# Designing a nanobody against a BrnT family toxin

The target, a BrnT family toxin from Pseudomonadota: MPKIDYGHTTFEWDDAKNASNKLKHKVSFEAALTVFFDQNHLTQTDFVKDAEQRWRTIGMAENTLILFIGHLVYDDDGTEVIRIITARKATAHERKEYYGNH

The starting binder, a nanobody: EVQLQESGGGLVQAGGSLRLSCAASGRTSSLGAMGWFRQAPGKEREFVAEINLGDDATYYADSVKGRFTISRDNAKNTVYLQMNSLKPEDTAVYYCAAKNILSNTWAYWGQGTQVTVSS

Folding the sequences together gives this model.
């Protein structure tokens, strides 16, 4: 799976999952990764599946939408990698959480 | 983890200029932003400037807008603070800081460099 560098951070995703996410949620992972550079983004642990910690991040993408992102974080030979699993528009509750934090 | 090393501080006359540098080393892939804070004697540390490492967006404290410019050299993991039109009230220890991308908190700090502006 090819890795994508943006700023100092390395991202990756399954291309088929990106395509299905675009169809289902109308959000590309290319747009979603910009949320991690929102000055006000919120990142929290979400749940563990198959001994892997899943994370949730809520924030504003460059296109000004508030997004929810489900992702993994792992170390690849000293480099932190963020793997995007799903991305969608934030719900009303999630937007309230985002704005109430800043 | 991440180490930050400031340089470029010193003594300068009011109206003068200085350029601070901050080199980051270690696990720099965990960084989302870098910036500068300052602390004058007897005062709390205050935000000065920030640069977003994703899109290079910059943010400044009101007290330095138009006088200070933050920039970076992506190839060297180095951030700069160009300080122009310096005033005696800019006298402080200046700290480089880096924001952890996941927690979105200023998790890493340099040792500081003294800037003294004489009138």
């Amino acid at each position: 799976m090819p890795k994508i560098d943006y700023g100092h951070t390395t991202f990756e995703w399954d291309d088929a999952k990106n395509a299905s996410n675009k169809l289902k949620h109308k959000v590309s992972f290319e747009a979603a990764l910009t949320v991690f550079f929102d000055q006000n983004h919120l990142t929290q642990t979400d749940f563990v599946k198959d001994a892997e910690q899943r994370w949730r991040t809520i924030g504003m993408a460059e296109n000004t939408l508030i997004l929810f992102i489900g992702h993994l974080v792992y170390d690849d030979d000293g480099t932190e990698v963020i793997r995007i699993i799903t991305a969608r528009k934030a719900t009303a509750h999630e937007r309230k959480e985002y704005y109430g934090n800043h | 983890e991440v180490q930050l090393q400031e340089s470029g501080g010193g003594l300068v006359q009011a109206g003068g200029s200085l350029r601070l540098s901050c080199a980051a080393s270690g696990r720099t892939s965990s960084l989302g932003a870098m910036g500068w804070f300052r602390q004058a004697p007897g005062k709390e540390r205050e935000f000065v400037a920030e640069i977003n490492l994703g899109d290079d967006a910059t943010y400044y404290a009101d007290s330095v807008k138009g006088r200070f410019t933050i920039s970076r050299d992506n190839a060297k993991n180095t951030v700069y603070l160009q300080m122009n039109s310096l005033k005696p009230e800019d006298t402080a220890v200046y700290y480089c800081a880096a924001k952890n991308i996941l927690s979105n908190t200023w998790a890493y700090w340099g040792q500081g460099t003294q800037v003294t502006v004489s009138s």

Numbering is sequential along each chain. The target's site combines helix residues Phe36 and Phe37, strand residues including Thr9, Val73, Glu80 and Ile82, and loop residues including His8, Gln39 and His41. All structures and binding outcomes here are computed, not measured.

Every mutation is in the binder, and each mutant is compared with the working design, the best so far.

## Mutant 1

Q: Leu53 in CDR2 rests against the target's His8, while Asn100 in CDR3 has no steady contact. Suppose L53V and N100H were introduced. What would happen to binding?

A: It is predicted to weaken sharply, and no reliable binding position emerges. Shorter valine may not reach His8, but either mutation could be responsible.

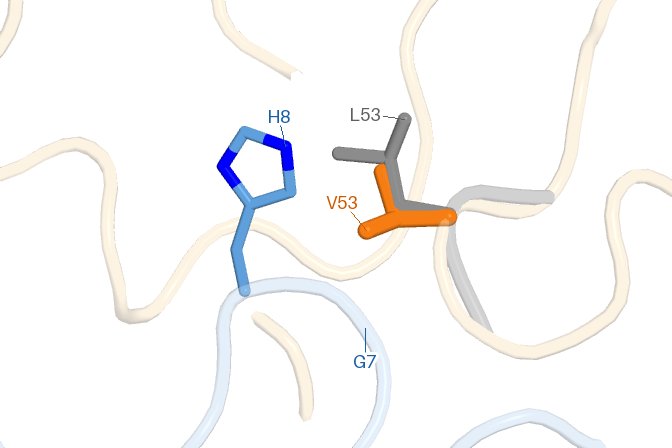
L53V overlaid on the earlier pose near the target's Gly7 and His8, with the old side chain gray, the new one orange and target residues blue. Each close-up shows one of several predicted models, with close polar atoms joined by dashes; the text counts only contacts that most of the models share.

## Mutant 2

Q: Gly54 in CDR2 grazes the target's Tyr6, Gly7 and Phe37. Weaker or stronger in the prediction: the binder with G54I?

A: Much weaker, by prediction, with no dependable pose. This loop may need glycine's small size or backbone freedom.

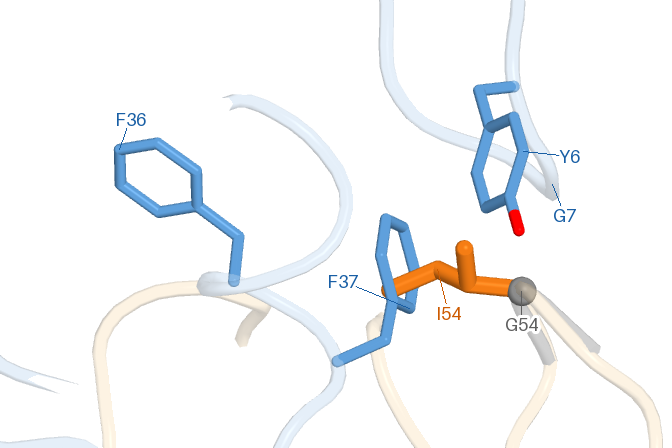
G54I overlaid on the earlier pose near the target's Tyr6, Gly7 and Phe37.

## Mutant 3

Q: Leu31 in CDR1 brushes the target's His8 and Thr9. If L31Y were the only difference, would binding remain the same?

A: No, it is predicted to increase, and L31Y is carried forward. Tyr31 lies against His8, hydrogen-bonds to it and makes a backbone hydrogen bond to Thr9. A polar aromatic ring plausibly suits histidine better than leucine does.

Nearby, the binder's Thr28 and Ser30 gain backbone hydrogen bonds to the target's Gly78 and Glu80, respectively. Losses include the binder's Arg27 salt bridge to Asp75 and its Ser29 bond to Glu80, suggesting that CDR1 resettles.

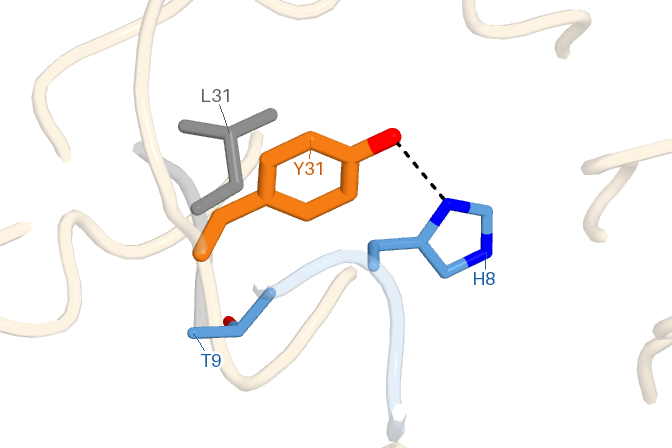
L31Y beside the target's His8 and Thr9.

## Mutant 4

Q: Leu53 contacts the target's Gly7 and His8. Asn104 in CDR3 sits against the target's His41 and hydrogen-bonds to the backbone of Gln39 and His41. Is binding impaired by L53M with N104T?

A: Yes, severely in the prediction, and the pose is uncertain. Threonine may be unable to reproduce the amide's bonds, though this pair cannot separate the mutations' effects.

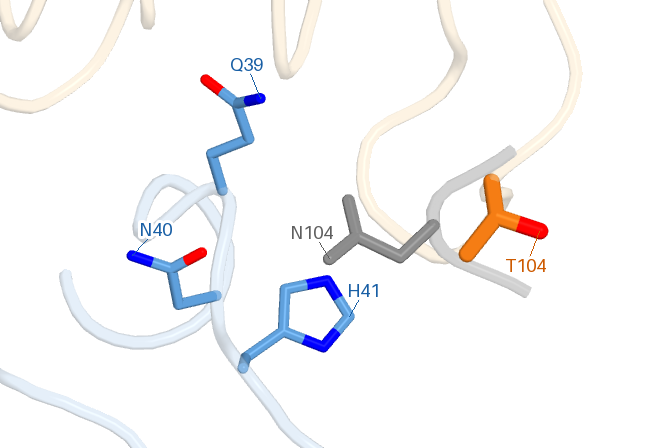
N104T near the target's Gln39, Asn40 and His41.

## Mutant 5

Q: Would the mutant with N104T alone, replacing that same backbone-bonding asparagine, be predicted to bind weaker than the working design, or stronger?

A: Far weaker, the prediction says, again without a trustworthy pose. Short, branched threonine probably fits this target loop poorly. It suffices to explain the previous loss, leaving L53M unjudged.

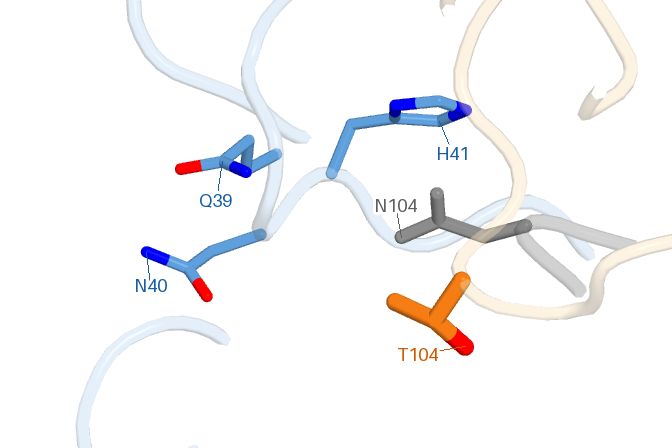
N104T overlaid on the earlier pose near the target's Gln39, Asn40 and His41.

## Mutant 6

Q: Asn52 in CDR2 hydrogen-bonds to the backbone of the target's Phe37. Ile101 in CDR3 nestles against the target's Thr9, Phe36 and Phe37, with a backbone hydrogen bond to His41. Would ordering N52R with I101M give me a better binder?

A: No, a much worse one is predicted, with no settled pose. Arginine may be too long, or flexible methionine may fit the hydrophobic patch less snugly; neither is isolated.

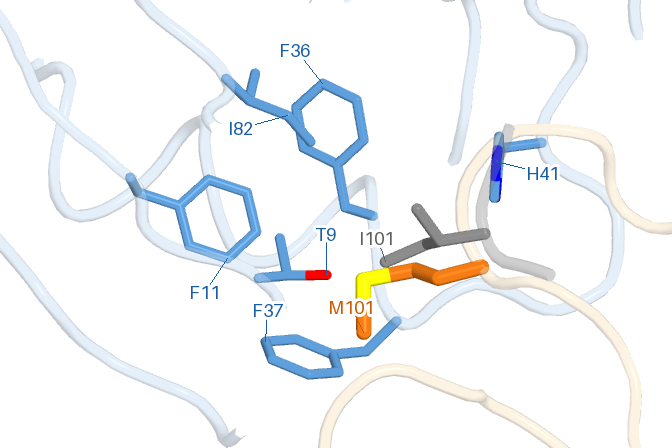
I101M among the target's Thr9, Phe36, Phe37, His41 and Ile82.

## Mutant 7

Q: Gly32 in CDR1 lightly touches the target's Gly7 and Phe37, and Asn104 bonds to the target's Gln39 and His41. Suppose G32S and N104T were introduced. What would happen?

A: Binding is expected to weaken greatly, and no convincing pose forms. N104T does this by itself, so the result says little about Ser32.

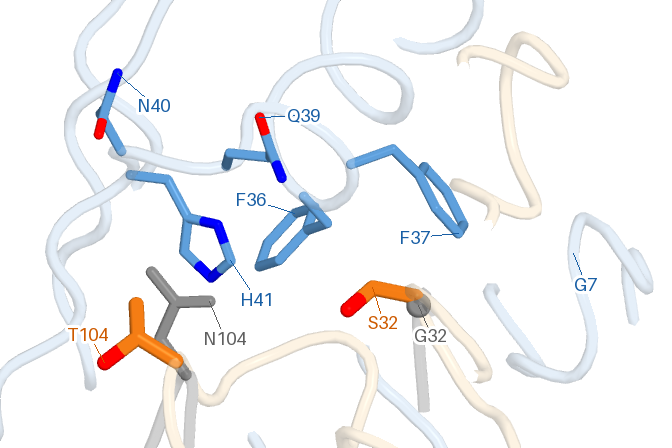
N104T and G32S overlaid on the earlier pose near the target's Phe37, Gln39 and His41.

## Mutant 8

Q: Tyr59 in CDR2 leans on the target's Gln39 and hydrogen-bonds to it, while Asn100 has no lasting contact. Weaker or stronger in the model: the binder with Y59V and N100D?

A: Stronger, by prediction, and both mutations join the working design. Neither new residue touches the target steadily. The binder's Lys99 gains a hydrogen bond to Gln39, while its Glu50 loses one and its Tyr31 loses the bond to His8. These contacts do not clearly explain the gain, and neither mutation can take sole credit.

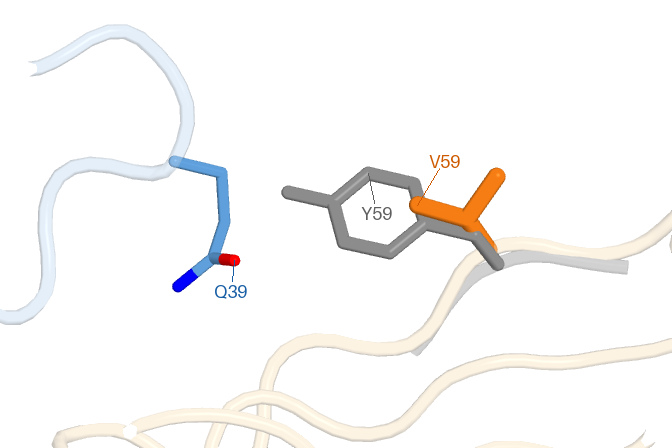
Y59V near the target's Gln39.

## Mutant 9

Q: Gly32 now skims the target's Phe37 and Gln39, and Asn104 retains its bonds to the target's backbone. If G32F and N104D were the only differences, would binding remain the same?

A: No, it is predicted to fall steeply, with the pose unresolved. Phenylalanine may crowd the interface, and aspartate lacks asparagine's side-chain hydrogen-bond donor. Either could be the cause.

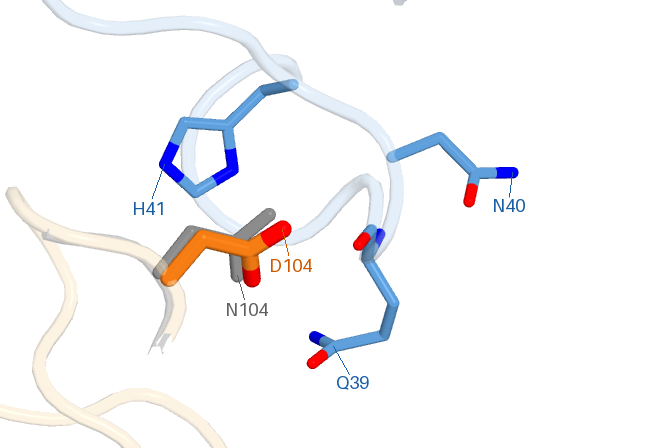
N104D overlaid on the earlier pose near the target's Gln39, Asn40 and His41.

## Mutant 10

Q: Ser29 in CDR1 just reaches the target's His8 and Glu80, while Ile101 sits against the target's Thr9, Phe36 and Phe37. Is binding impaired by S29K with I101E?

A: Yes, heavily in the model, which finds no reliable pose. Burying a charge beside phenylalanines is a plausible cost, although Lys29 may contribute.

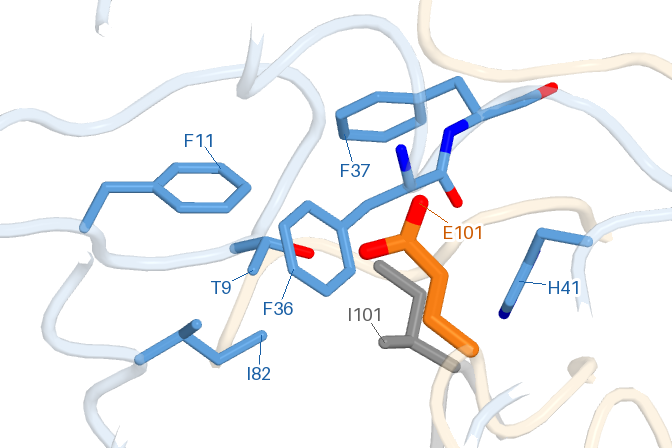
I101E overlaid on the earlier pose near the target's Thr9, Phe36, Phe37 and Ile82.

## Mutant 11

Q: Ser30 in CDR1 hydrogen-bonds to the target's Glu80 through both backbone and side chain. Would the S30Y mutant be predicted to bind weaker or stronger?

A: Much weaker, as modelled, with no clear placement. Tyrosine keeps a hydroxyl, but its ring is probably too bulky this close to the target's strands.

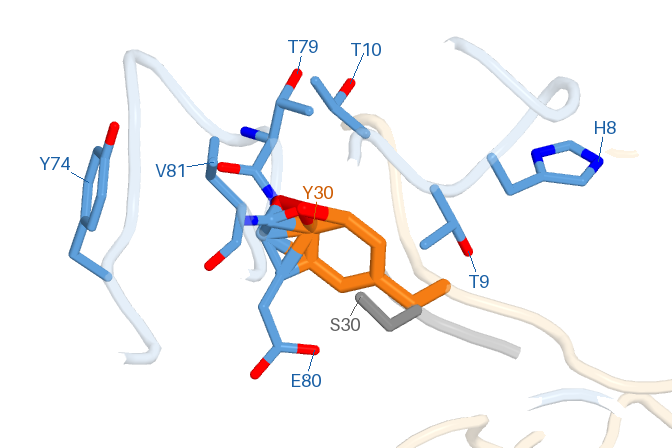
S30Y overlaid on the earlier pose near the target's His8, Thr9 and Glu80.

## Mutant 12

Q: Ser30 bonds to the target's Glu80, and Leu53 rests on the target's His8. Would ordering S30H with L53I give me a better binder?

A: No, a far worse one is expected, and its pose is doubtful. Another ring at position 30 may crowd the site, though isoleucine's different branching could also matter.

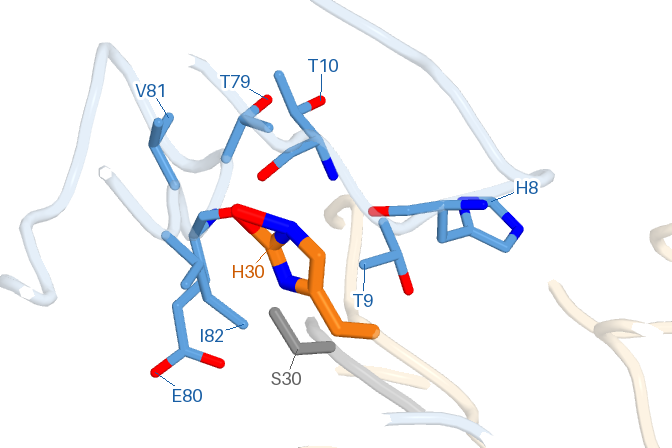
S30H near the target's His8, Thr9 and Glu80.

## Mutant 13

Q: Suppose S30N alone replaced the serine that bonds to the target's Glu80. What would happen to binding?

A: It is predicted to weaken, though less than with tyrosine. Asn30 contacts Thr9 and Glu80 and hydrogen-bonds to both the backbone and side chain of Glu80. The contacts do not explain the loss; even modest extra bulk may be unwelcome.

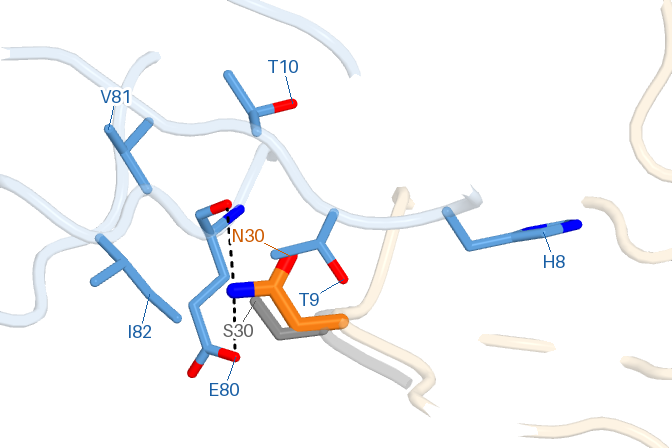
S30N beside the target's Thr9 and Glu80.

## Mutant 14

Q: Gly32 makes only glancing contact with the target's Phe37 and Gln39. Weaker or stronger, as computed: the binder with G32S alone?

A: Stronger, by prediction, and G32S is kept. Ser32 settles against Phe37 and makes a backbone hydrogen bond to Gln39. A small side chain may fill a gap and steady the loop, a benefit that N104T presumably masked in mutant 7.

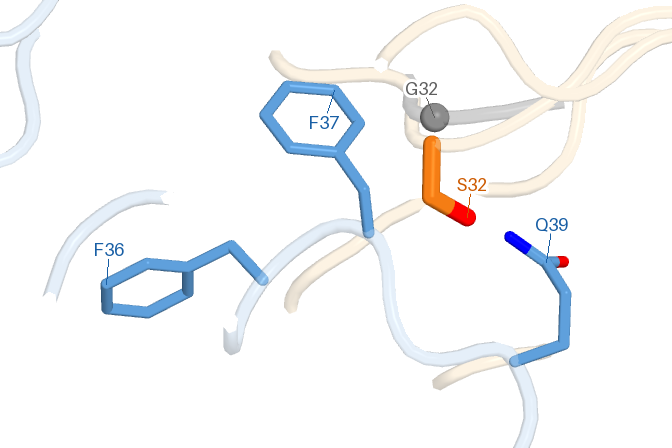
G32S beside the target's Phe36, Phe37 and Gln39.

## Mutant 15

Q: Gly54 now makes a backbone hydrogen bond to the target's Tyr6. If G54P were the only difference, would binding remain the same?

A: No, a large decrease is predicted. Pro54 presses against Tyr6 and Phe37 but loses that bond. The binder's Tyr31 and Asn52 also lose their bonds to the target's Thr9 and Phe37, despite new contacts from Asn52, Lys99 and Ile101. As with isoleucine, added bulk or a restricted backbone probably disturbs the loop.

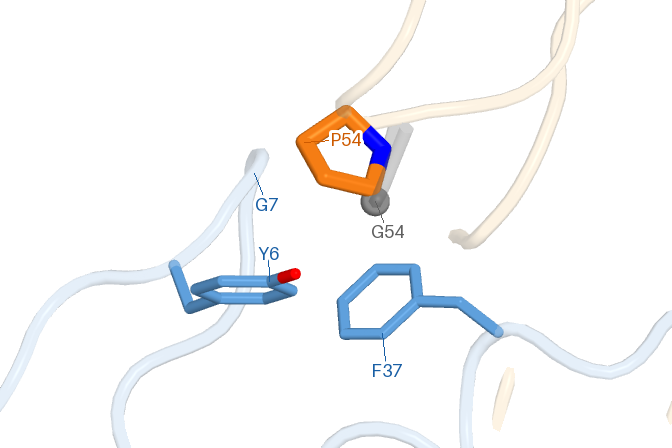
G54P beside the target's Tyr6, Gly7 and Phe37.

## Mutant 16

Q: Leu102 in CDR3 lies against the target's Val73. Is binding impaired by L102Y?

A: Yes, greatly according to the prediction, with no credible pose. This hydrophobic spot may not accommodate a longer, rigid ring with a polar tip.

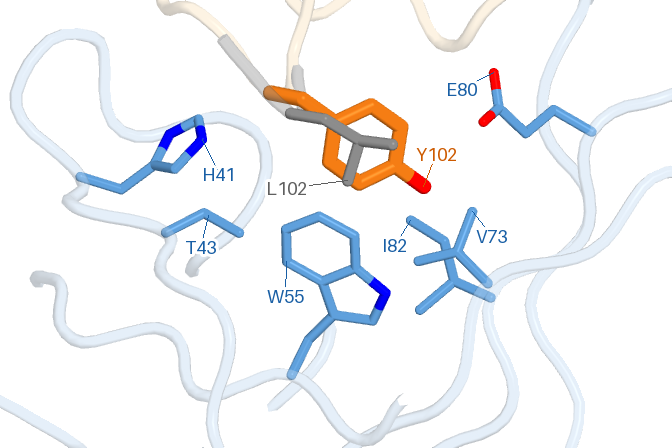
L102Y near the target's Thr43, Trp55, Val73 and Ile82.

## Mutant 17

Q: Asn104 still touches the target's His41 and bonds to the backbone of Gln39 and His41. Would the N104G mutant be predicted to bind weaker or stronger?

A: Weaker, according to the model. Gly104 makes no steady contact, and the binder's Thr28 loses touch with the target's Thr79. The predicted drop is smaller than with threonine, suggesting that an ill-fitting side chain costs more here than a missing one.

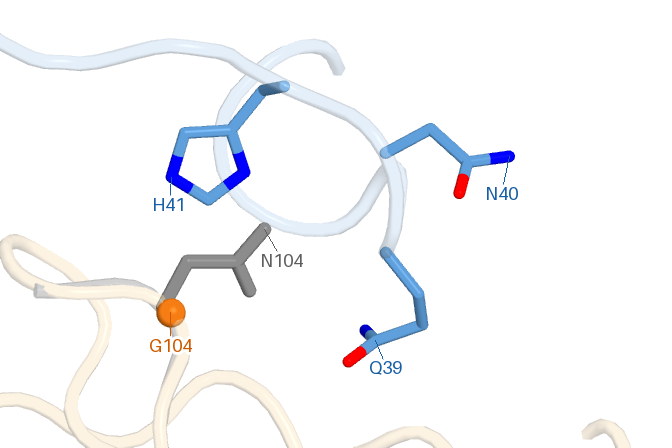
N104G near the target's Gln39, Asn40 and His41.

## The best design

Mutant 14 is the best overall, carrying L31Y, G32S, Y59V and N100D. It is predicted to bind far better than the start, with a confidently modelled interface.

Its sequence: EVQLQESGGGLVQAGGSLRLSCAASGRTSSYSAMGWFRQAPGKEREFVAEINLGDDATVYADSVKGRFTISRDNAKNTVYLQMNSLKPEDTAVYYCAAKDILSNTWAYWGQGTQVTVSS

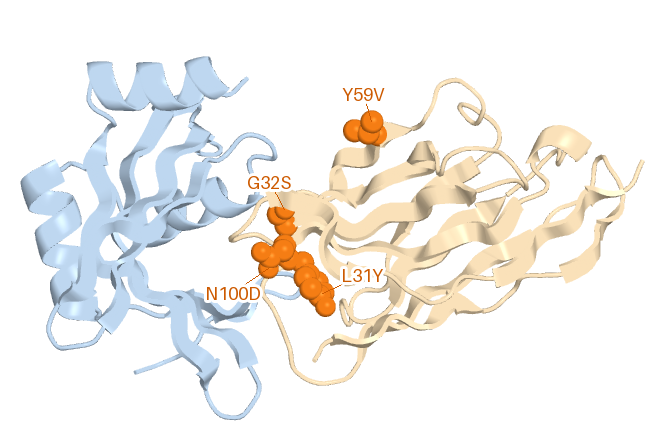
The final complex, with the target pale blue, the binder pale orange and side chains changed from the start as orange spheres.

## What this target wants

In CDR1, the predictions favor small, polar Ser30 at the target's Glu80, aromatic Tyr31 against His8, and small Ser32 at Phe37 and Gln39. The binder's Arg27, whose salt bridge to the target's Asp75 is present again, and Thr28 also contribute contacts, but neither is tested.

In CDR2, they favor glycine at position 54, beside the target's Tyr6. The binder's Asn52 and Leu53 are sensible to keep, although they are changed only in pairs.

In CDR3, they favor aliphatic Ile101 against the target's Thr9, Phe36 and Ile82, aliphatic Leu102 against Val73, and the Asn104 amide on the backbone of Gln39 and His41. The evidence for Ile101 comes only from paired mutations. Val59 and Asp100 are likewise supported only together, and Asp100 lies near the like charge of the target's Glu80.

The predictions argue against enlarging binder positions 30 and 54, placing tyrosine at 102, replacing Asn104 and, less certainly, putting a charge at 101.